A nanobody against a Burkholderiales acyl carrier protein

The target was an acyl carrier protein from Burkholderiales, possibly a single domain of the full protein. The site lay across several helices and their neighbouring loops, and mixed charged side chains with hydrophobic ones. All structures and binding effects described here were computed, and only experiments could confirm them.

Target sequence: MRPRLFREDQQLLALAALRVDDSICEFAREFDCRKVDTWIIRAVYEQLQMRLRHLHPAFPVRADDRLKEDLFLDDDDLEMDLVHEIEERTGRSLKDFSANPCRGKVVTVSDLVLFFQAQPKAESAT

Starting nanobody: QVQLQESGGGLVQPGGSLRLSCAASGTIFRYSEMGWYRQAPGKERELVASIDVLGNESYAESVEGRFTISRDNVKNTLYLQMNSLKPEDTAMYYCRDNYHNSWGQGTQVTVSS

Co-folded model of the target and the binder:
């Protein structure tokens, strides 16, 4: 048993209890929906909740949560399950982020939303 | 299978620069954290720099400020720009796909005093 993981779980549960009235509506209000695609906001919110399902069925994520320091998501969590699913749901491709102003600066949940917002859409066949 | 091929090594004077490249096969490149490692004769292989899927960079203390890692997910290529090279940087440099635990064959960098 890893004592640090147990403490992390306790911190997350305490945070969820403080946020019992939070929903995706409160999360979405942190963004200007005229500038940020609501499908990206939803995809990030729900995929982060999926990563935290072992602790809480619908963890009340906030935009200023730090991915590693507040939500305790490591690099493996961020790589395959999270970013792959967000790319799939939003159509925002990770193939080229050389011109993305959020590149290398993703610390918070809001940073992650804005990172994907800045990515070009991969056109799907219709 | 991930296949990695390094290039760009060579002989350079102290204070000089080199740019290493690592060509990766497949679309899985953009979903993997990538890294550069080096091994000097008689020493253990050590991490030099890494870059994650969102472009966050990490560097060994000995190279910070002198080396820059970057990735091109369109070309499936990892880069290492090495500036202000020192004799202590002499080593075989390896590209690694950290997610798949795959290694290239390496490229030699020699900094002669």
């Amino acid at each position: 048993m890893r004592p640090r993981l147990f403490r992390e779980d306790q911190q997350l549960l305490a945070l969820a209890a403080l946020r019992v009235d939070d929903s995706i509506c409160e999360f979405a209000r942190e963004f200007d929906c005229r500038k940020v695609d609501t499908w990206i906001i939803r995809a990030v919110y729900e995929q982060l909740q999926m990563r935290l399902r072992h602790l809480h069925p619908a963890f009340p994520v906030r935009a200023d949560d730090r991915l590693k320091e507040d939500l305790f998501l490591d690099d493996d969590d961020l790589e395959m399950d999270l970013v792959h699913e967000i790319e799939e749901r939003t159509g925002r491709s990770l193939k080229d982020f050389s011109a993305n102003p959020c590149r290398g600066k993703v610390v918070t949940v809001s940073d992650l939303v804005l990172f994907f917002q800045a990515q070009p859409k991969a056109e799907s066949a219709t | 299978q991930v296949q990695l091929q390094e290039s760009g090594g060579g002989l350079v004077q102290p204070g000089g620069s080199l740019r290493l490249s690592c060509a990766a096969s497949g679309t899985i490149f953009r979903y993997s954290e990538m890294g550069w490692y080096r091994q000097a004769p008689g020493k253990e292989r050590e991490l030099v720099a890494s870059i994650d899927v969102l472009g966050n960079e990490s560097y060994a203390e000995s190279v910070e400020g002198r080396f820059t890692i970057s990735r091109d997910n369109v070309k499936n290529t990892l880069y290492l720009q090495m500036n202000s090279l020192k004799p202590e940087d002499t080593a075989m440099y390896y590209c690694r796909d950290n997610y798949h635990n795959s290694w290239g064959q390496g490229t030699q960098v020699t900094v002669s005093s």

Numbering runs sequentially along each chain and follows no antibody scheme. In the starting model, the nanobody's CDR1 lay against target Met80, His84 and Glu87, its CDR2 reached Val83, Gly104, Val106 and Phe115, and its CDR3 touched Met80. Its framework also met the target, at Leu94, Lys95 and Phe97. Each variant was made from the running best and compared with it.

1. With Y99K, in CDR3, predicted binding was essentially unchanged. The binder's Tyr99 had rested against target Met80, and lysine did the same, presumably through the hydrocarbon part of its side chain. This contact apparently did not require a ring. The starting design remained the running best.

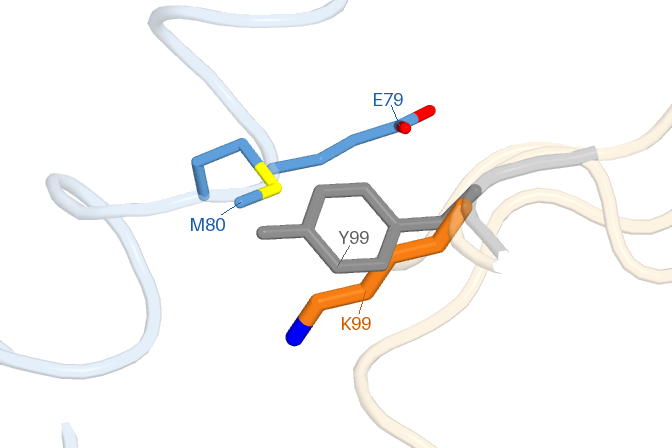
Y99K beside target Glu79 and Met80, with the old side chain in gray, the new one in orange and target residues in blue. The close-ups each come from a single predicted structure, whose polar contacts are dashed; the text goes by what most predictions agree on, which may be fewer bonds.

2. Y31I, in CDR1, was predicted to be deleterious. The binder's Tyr31 had lain against target Met80, His84 and Glu87, hydrogen bonding to the last two. Isoleucine is shorter and has no polar group to make such bonds. The variant could not be placed reliably on the target, so the loss of those bonds was only a likely explanation.

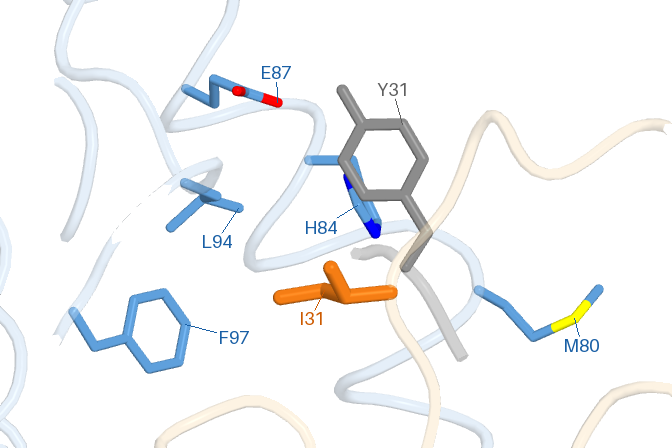
Y31I with target Met80, His84, Glu87, Leu94 and Phe97.

3. L54K, in CDR2, was inferior by the score. The binder's Leu54 had nestled against target Val106 and Phe115 while its backbone hydrogen bonded to that of Gly104. No dependable complex emerged with lysine, plausibly because burying a charge among hydrophobic side chains is costly.

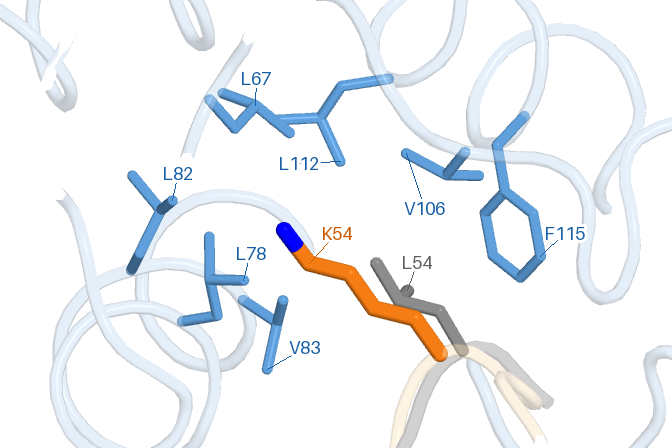
L54K laid onto the earlier design's pose, with target Leu67, Leu78, Leu82, Val83, Val106, Leu112 and Phe115.

4. Y99F reduced predicted binding. The change removed only the hydroxyl from the CDR3 residue touching target Met80, yet the binding mode became uncertain. Since lysine had been tolerated, a polar tip may have mattered beside this acidic stretch of the target, although no hydrogen bond from Tyr99 had been seen.

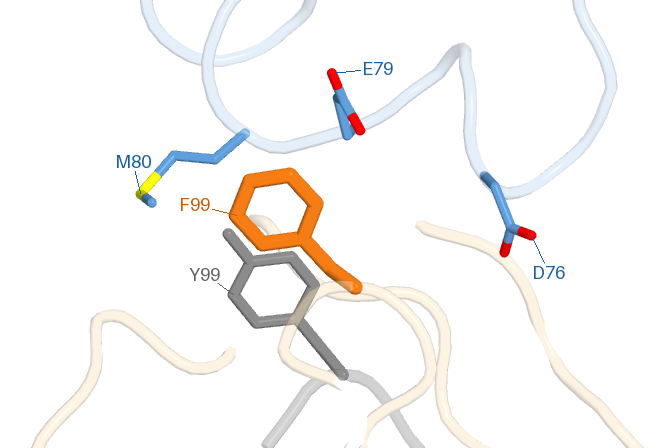
Y99F near target Asp76, Glu79 and Met80.

5. L54N was expected to reduce affinity. Asparagine is close to leucine in size, but it offered a polar amide where leucine had met target Val106 and Phe115, and the model settled on no clear arrangement. Even an uncharged polar group seemed ill suited to this patch.

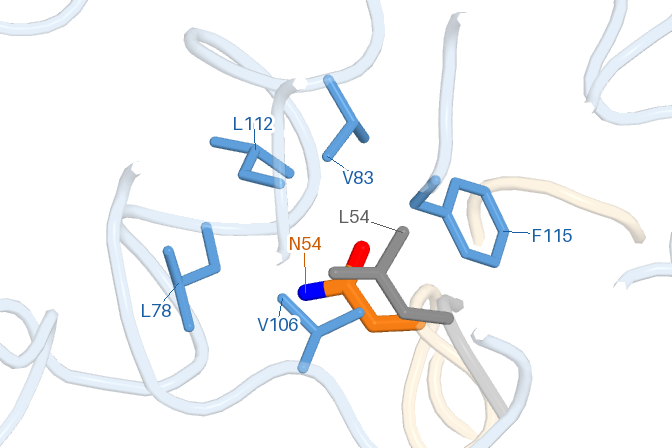
L54N superimposed on the earlier design's pose, with target Leu78, Val83, Val106, Leu112 and Phe115.

6. Y31F was inferior by the score. Phenylalanine kept the ring that had lain against target Met80, His84 and Glu87, but lacked the hydroxyl available for hydrogen bonding. Its placement was unreliable, which suggested that the ring alone was not enough at this CDR1 position.

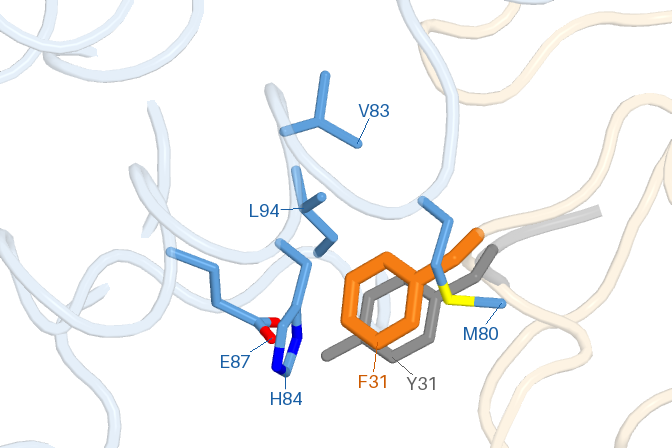
Y31F among target Met80, Val83, His84, Glu87 and Leu94.

7. Y31S was predicted to be deleterious. Serine offered a hydroxyl without a ring, and it too left the complex poorly defined. The binder probably needed both parts of tyrosine, with the ring covering target Met80 and carrying the hydroxyl out to His84 and Glu87.

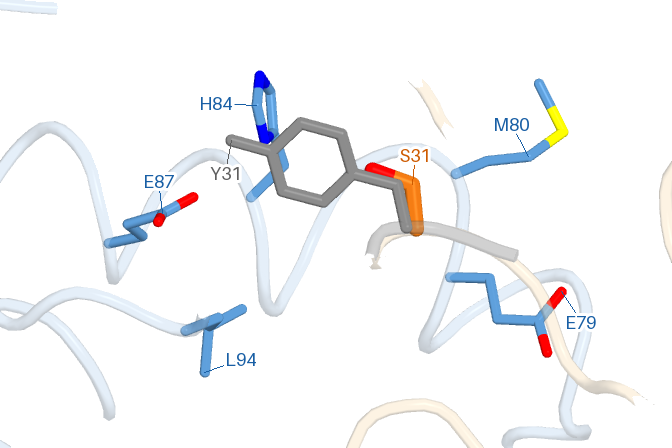
Y31S with target Glu79, Met80, His84, Glu87 and Leu94.

8. I28T, in CDR1, was expected to enhance affinity. The binder's Ile28 had made no consistent contact, whereas threonine touched target Met80. Framework Val74 also gained a contact with target Lys95. The smaller, more polar residue may have let the loop and nearby framework settle closer. This variant became the running best.

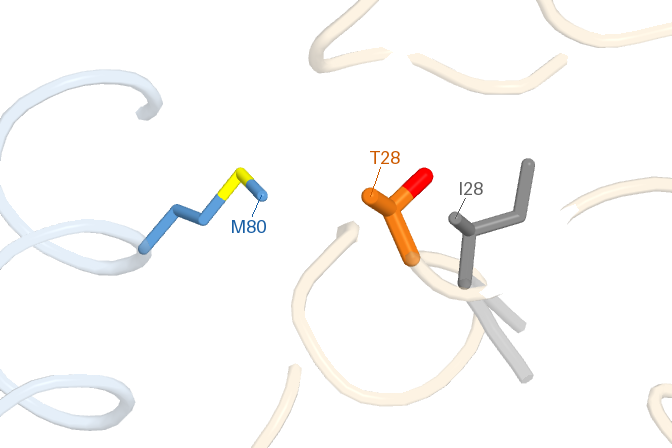
I28T beside target Met80.

9. With Y99W, predicted binding was greatly reduced. The CDR3 tyrosine's contact with target Met80 gave way to a complex too uncertain to interpret. Tryptophan is bulkier and, like phenylalanine, lacks the exposed polar tip of tyrosine or lysine, so it may have fitted poorly among the surrounding acidic residues.

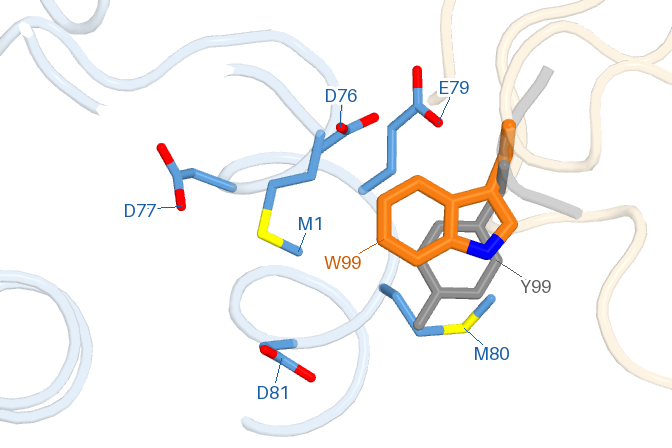
Y99W with target Met1, Asp76, Asp77, Glu79, Met80 and Asp81.

10. L54I was far inferior by the score. In the running best, binder Leu54 touched target Val106, Leu112 and Phe115 and kept its backbone bond to Gly104. Its isomer gave no trustworthy fit, so hydrophobicity alone seemed insufficient. Isoleucine branches next to the backbone, which may have limited its reach or disturbed that bond.

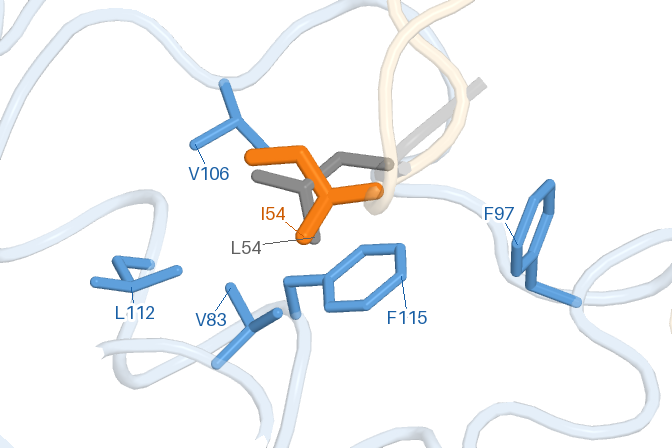
L54I among target Val83, Phe97, Val106, Leu112 and Phe115.

11. D52I, in CDR2, was expected to reduce affinity. The binder's Asp52 had lain near the like-charged target Asp75 at the start, but had no lasting contact in the running best. Isoleucine did touch Asp75, yet binder Thr28 lost target Met80, and binder Asn56 lost a hydrogen bond to the backbone of target Lys105. A hydrophobic contact with an acidic residue was probably poor compensation.

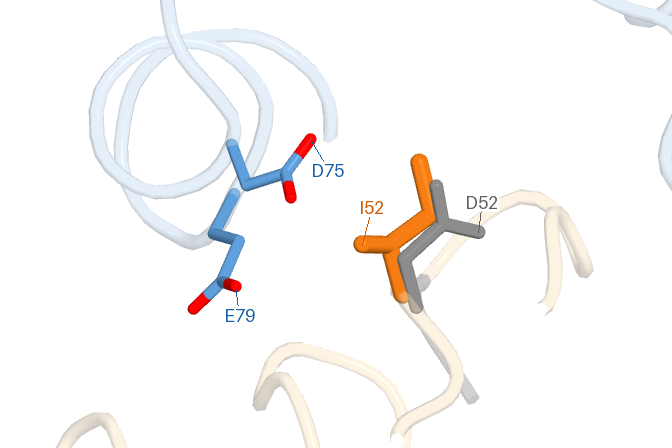
D52I near target Asp75 and Glu79.

12. Y31V was predicted to be strongly deleterious. Binder Tyr31 now touched target Met80, His84, Glu87 and Leu94, with a hydrogen bond to Glu87. Valine yielded no credible complex, consistent with its having neither the reach nor the hydroxyl to fill that role.

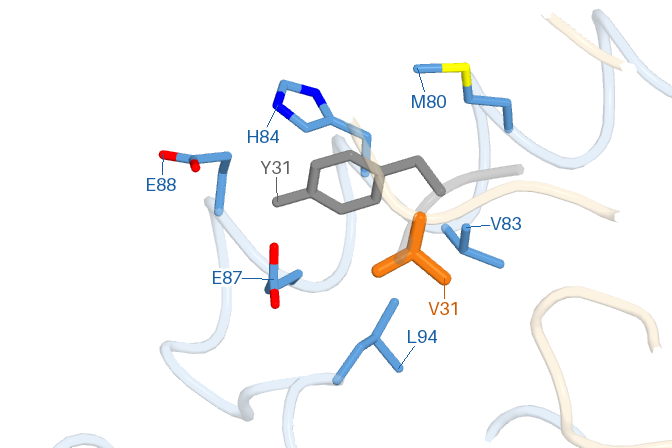
Y31V laid onto the earlier design's pose, with target Met80, Val83, His84, Glu87, Glu88 and Leu94.

13. R30Y, in CDR1, was predicted to be neutral. The binder's Arg30 had formed a salt bridge with target Glu87 and leaned on Leu94 and Lys95, despite sharing the lysine's charge. Tyrosine touched all three, hydrogen bonded to Glu87 and removed the like-charge pairing. Elsewhere, binder Leu54 gained target Val83 and binder Val74 gained target Asp96, while binder Thr28 and Tyr31 lost their packing on Met80, and Tyr31 also on Glu87. Gains and losses appeared to cancel, and Arg30 was kept.

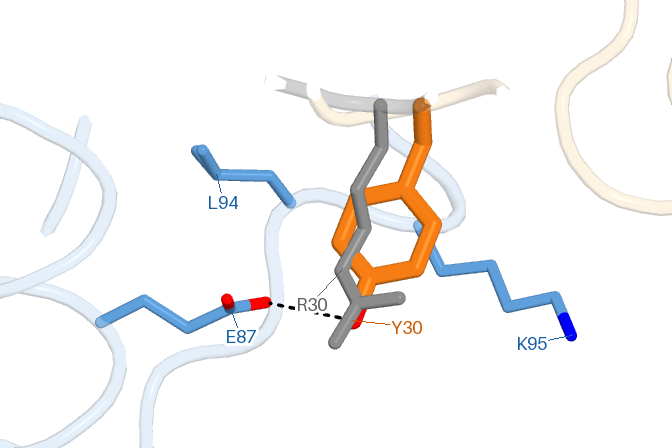
R30Y with target Glu87, Leu94 and Lys95.

14. S32Y, in CDR1, was expected to reduce affinity sharply. The binder's Ser32 had made no regular contact with the target, and with tyrosine the whole placement became doubtful. The contacts did not explain this, though a large ring may have crowded the loop near target Met80.

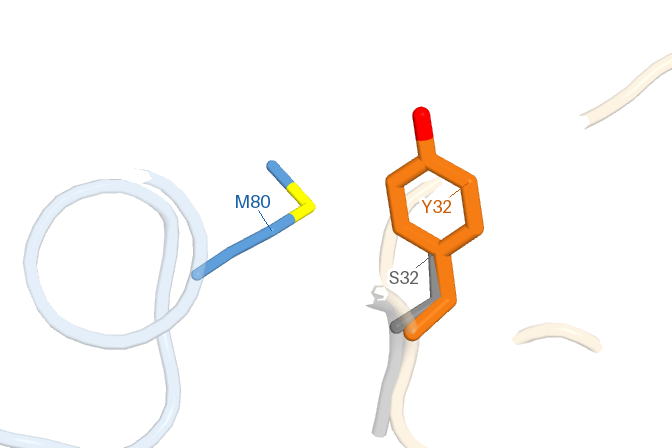
S32Y beside target Met80.

15. With L54F, predicted binding was greatly improved. Phenylalanine kept leucine's contacts with target Val106, Leu112 and Phe115, preserved the backbone bond to Gly104, and reached Val83, which binder Val53 no longer touched. Binder Tyr31 also gained Val83, along with a backbone-to-backbone hydrogen bond to target Met80. The larger, flat side chain probably filled the hydrophobic pocket more completely, without a polar group or isoleucine's early branch. The running best now carried I28T/L54F.

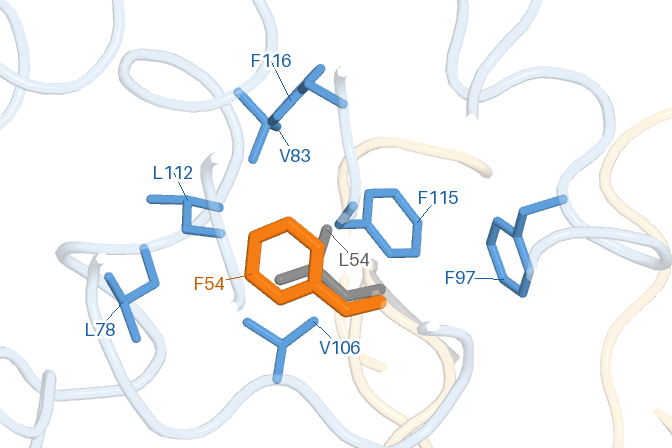
L54F among target Leu78, Val83, Phe97, Val106, Leu112, Phe115 and Phe116.

16. N56Y, in CDR2, was superior by the score. The binder's Asn56 had touched target Gly104 and hydrogen bonded to the backbone of Lys105 and Val106. Tyrosine kept only the Gly104 contact, so the contacts did not account for the gain. One possibility was that a ring lay well over glycine, which has no side chain to obstruct it. The change joined the running best.

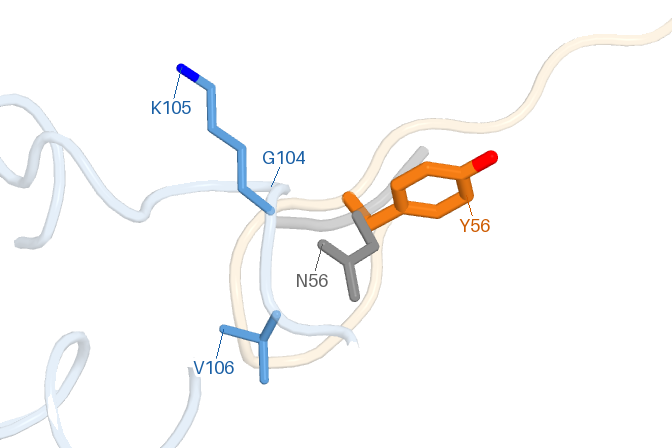
N56Y with target Gly104, Lys105 and Val106.

17. With S32I, predicted binding was about the same. The binder's Ser32 now only grazed target Glu79 and Met80, while isoleucine settled against Met80 for no clear benefit. This CDR1 position seemed to have room for a medium-sized side chain, though tyrosine had been poorly tolerated in an earlier background. Serine was retained.

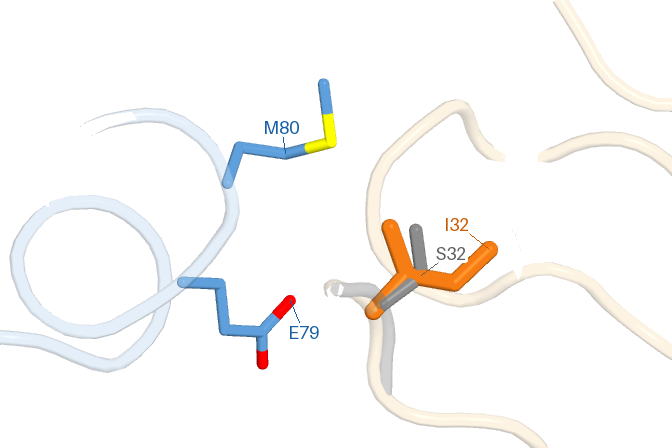
S32I near target Glu79 and Met80.

The best design overall carried I28T/L54F/N56Y. It was far superior to the start by the score, and its interface was modelled with confidence.

Final nanobody: QVQLQESGGGLVQPGGSLRLSCAASGTTFRYSEMGWYRQAPGKERELVASIDVFGYESYAESVEGRFTISRDNVKNTLYLQMNSLKPEDTAMYYCRDNYHNSWGQGTQVTVSS

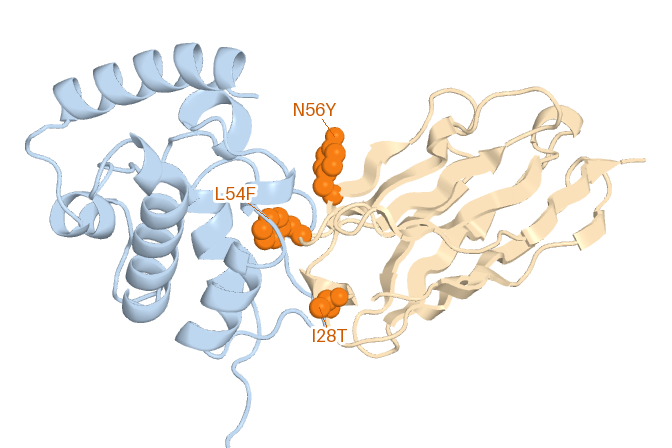
The whole final complex, with the target in pale blue, the binder in pale orange and the side chains that differ from the start as orange spheres.

The predictions favored a binder with two main anchors. One was phenylalanine at position 54, set among target Val83, Val106, Leu112 and Phe115, with its backbone bonded to Gly104. The other was tyrosine at position 31, spanning target Met80, Val83, His84 and Leu94 and hydrogen bonding to Glu87. Around them, the predictions favored threonine at binder position 28 beside target Met80, and tyrosine at 56 over target Gly104. They accepted arginine or tyrosine at 30 as a partner for target Glu87, tyrosine or lysine at 99, and serine or isoleucine at 32. Framework Arg71, Asn73 and Val74 added contacts with target Leu94, Lys95 and Phe97, but were never varied.

The predictions disfavored charged, polar or beta-branched residues at binder position 54, every tested replacement of Tyr31, phenylalanine or tryptophan at 99, tyrosine at 32, and isoleucine at 52. Added hydrophobic bulk was predicted to help most in the target's hydrophobic pocket, while along its acidic edge it was neutral at best.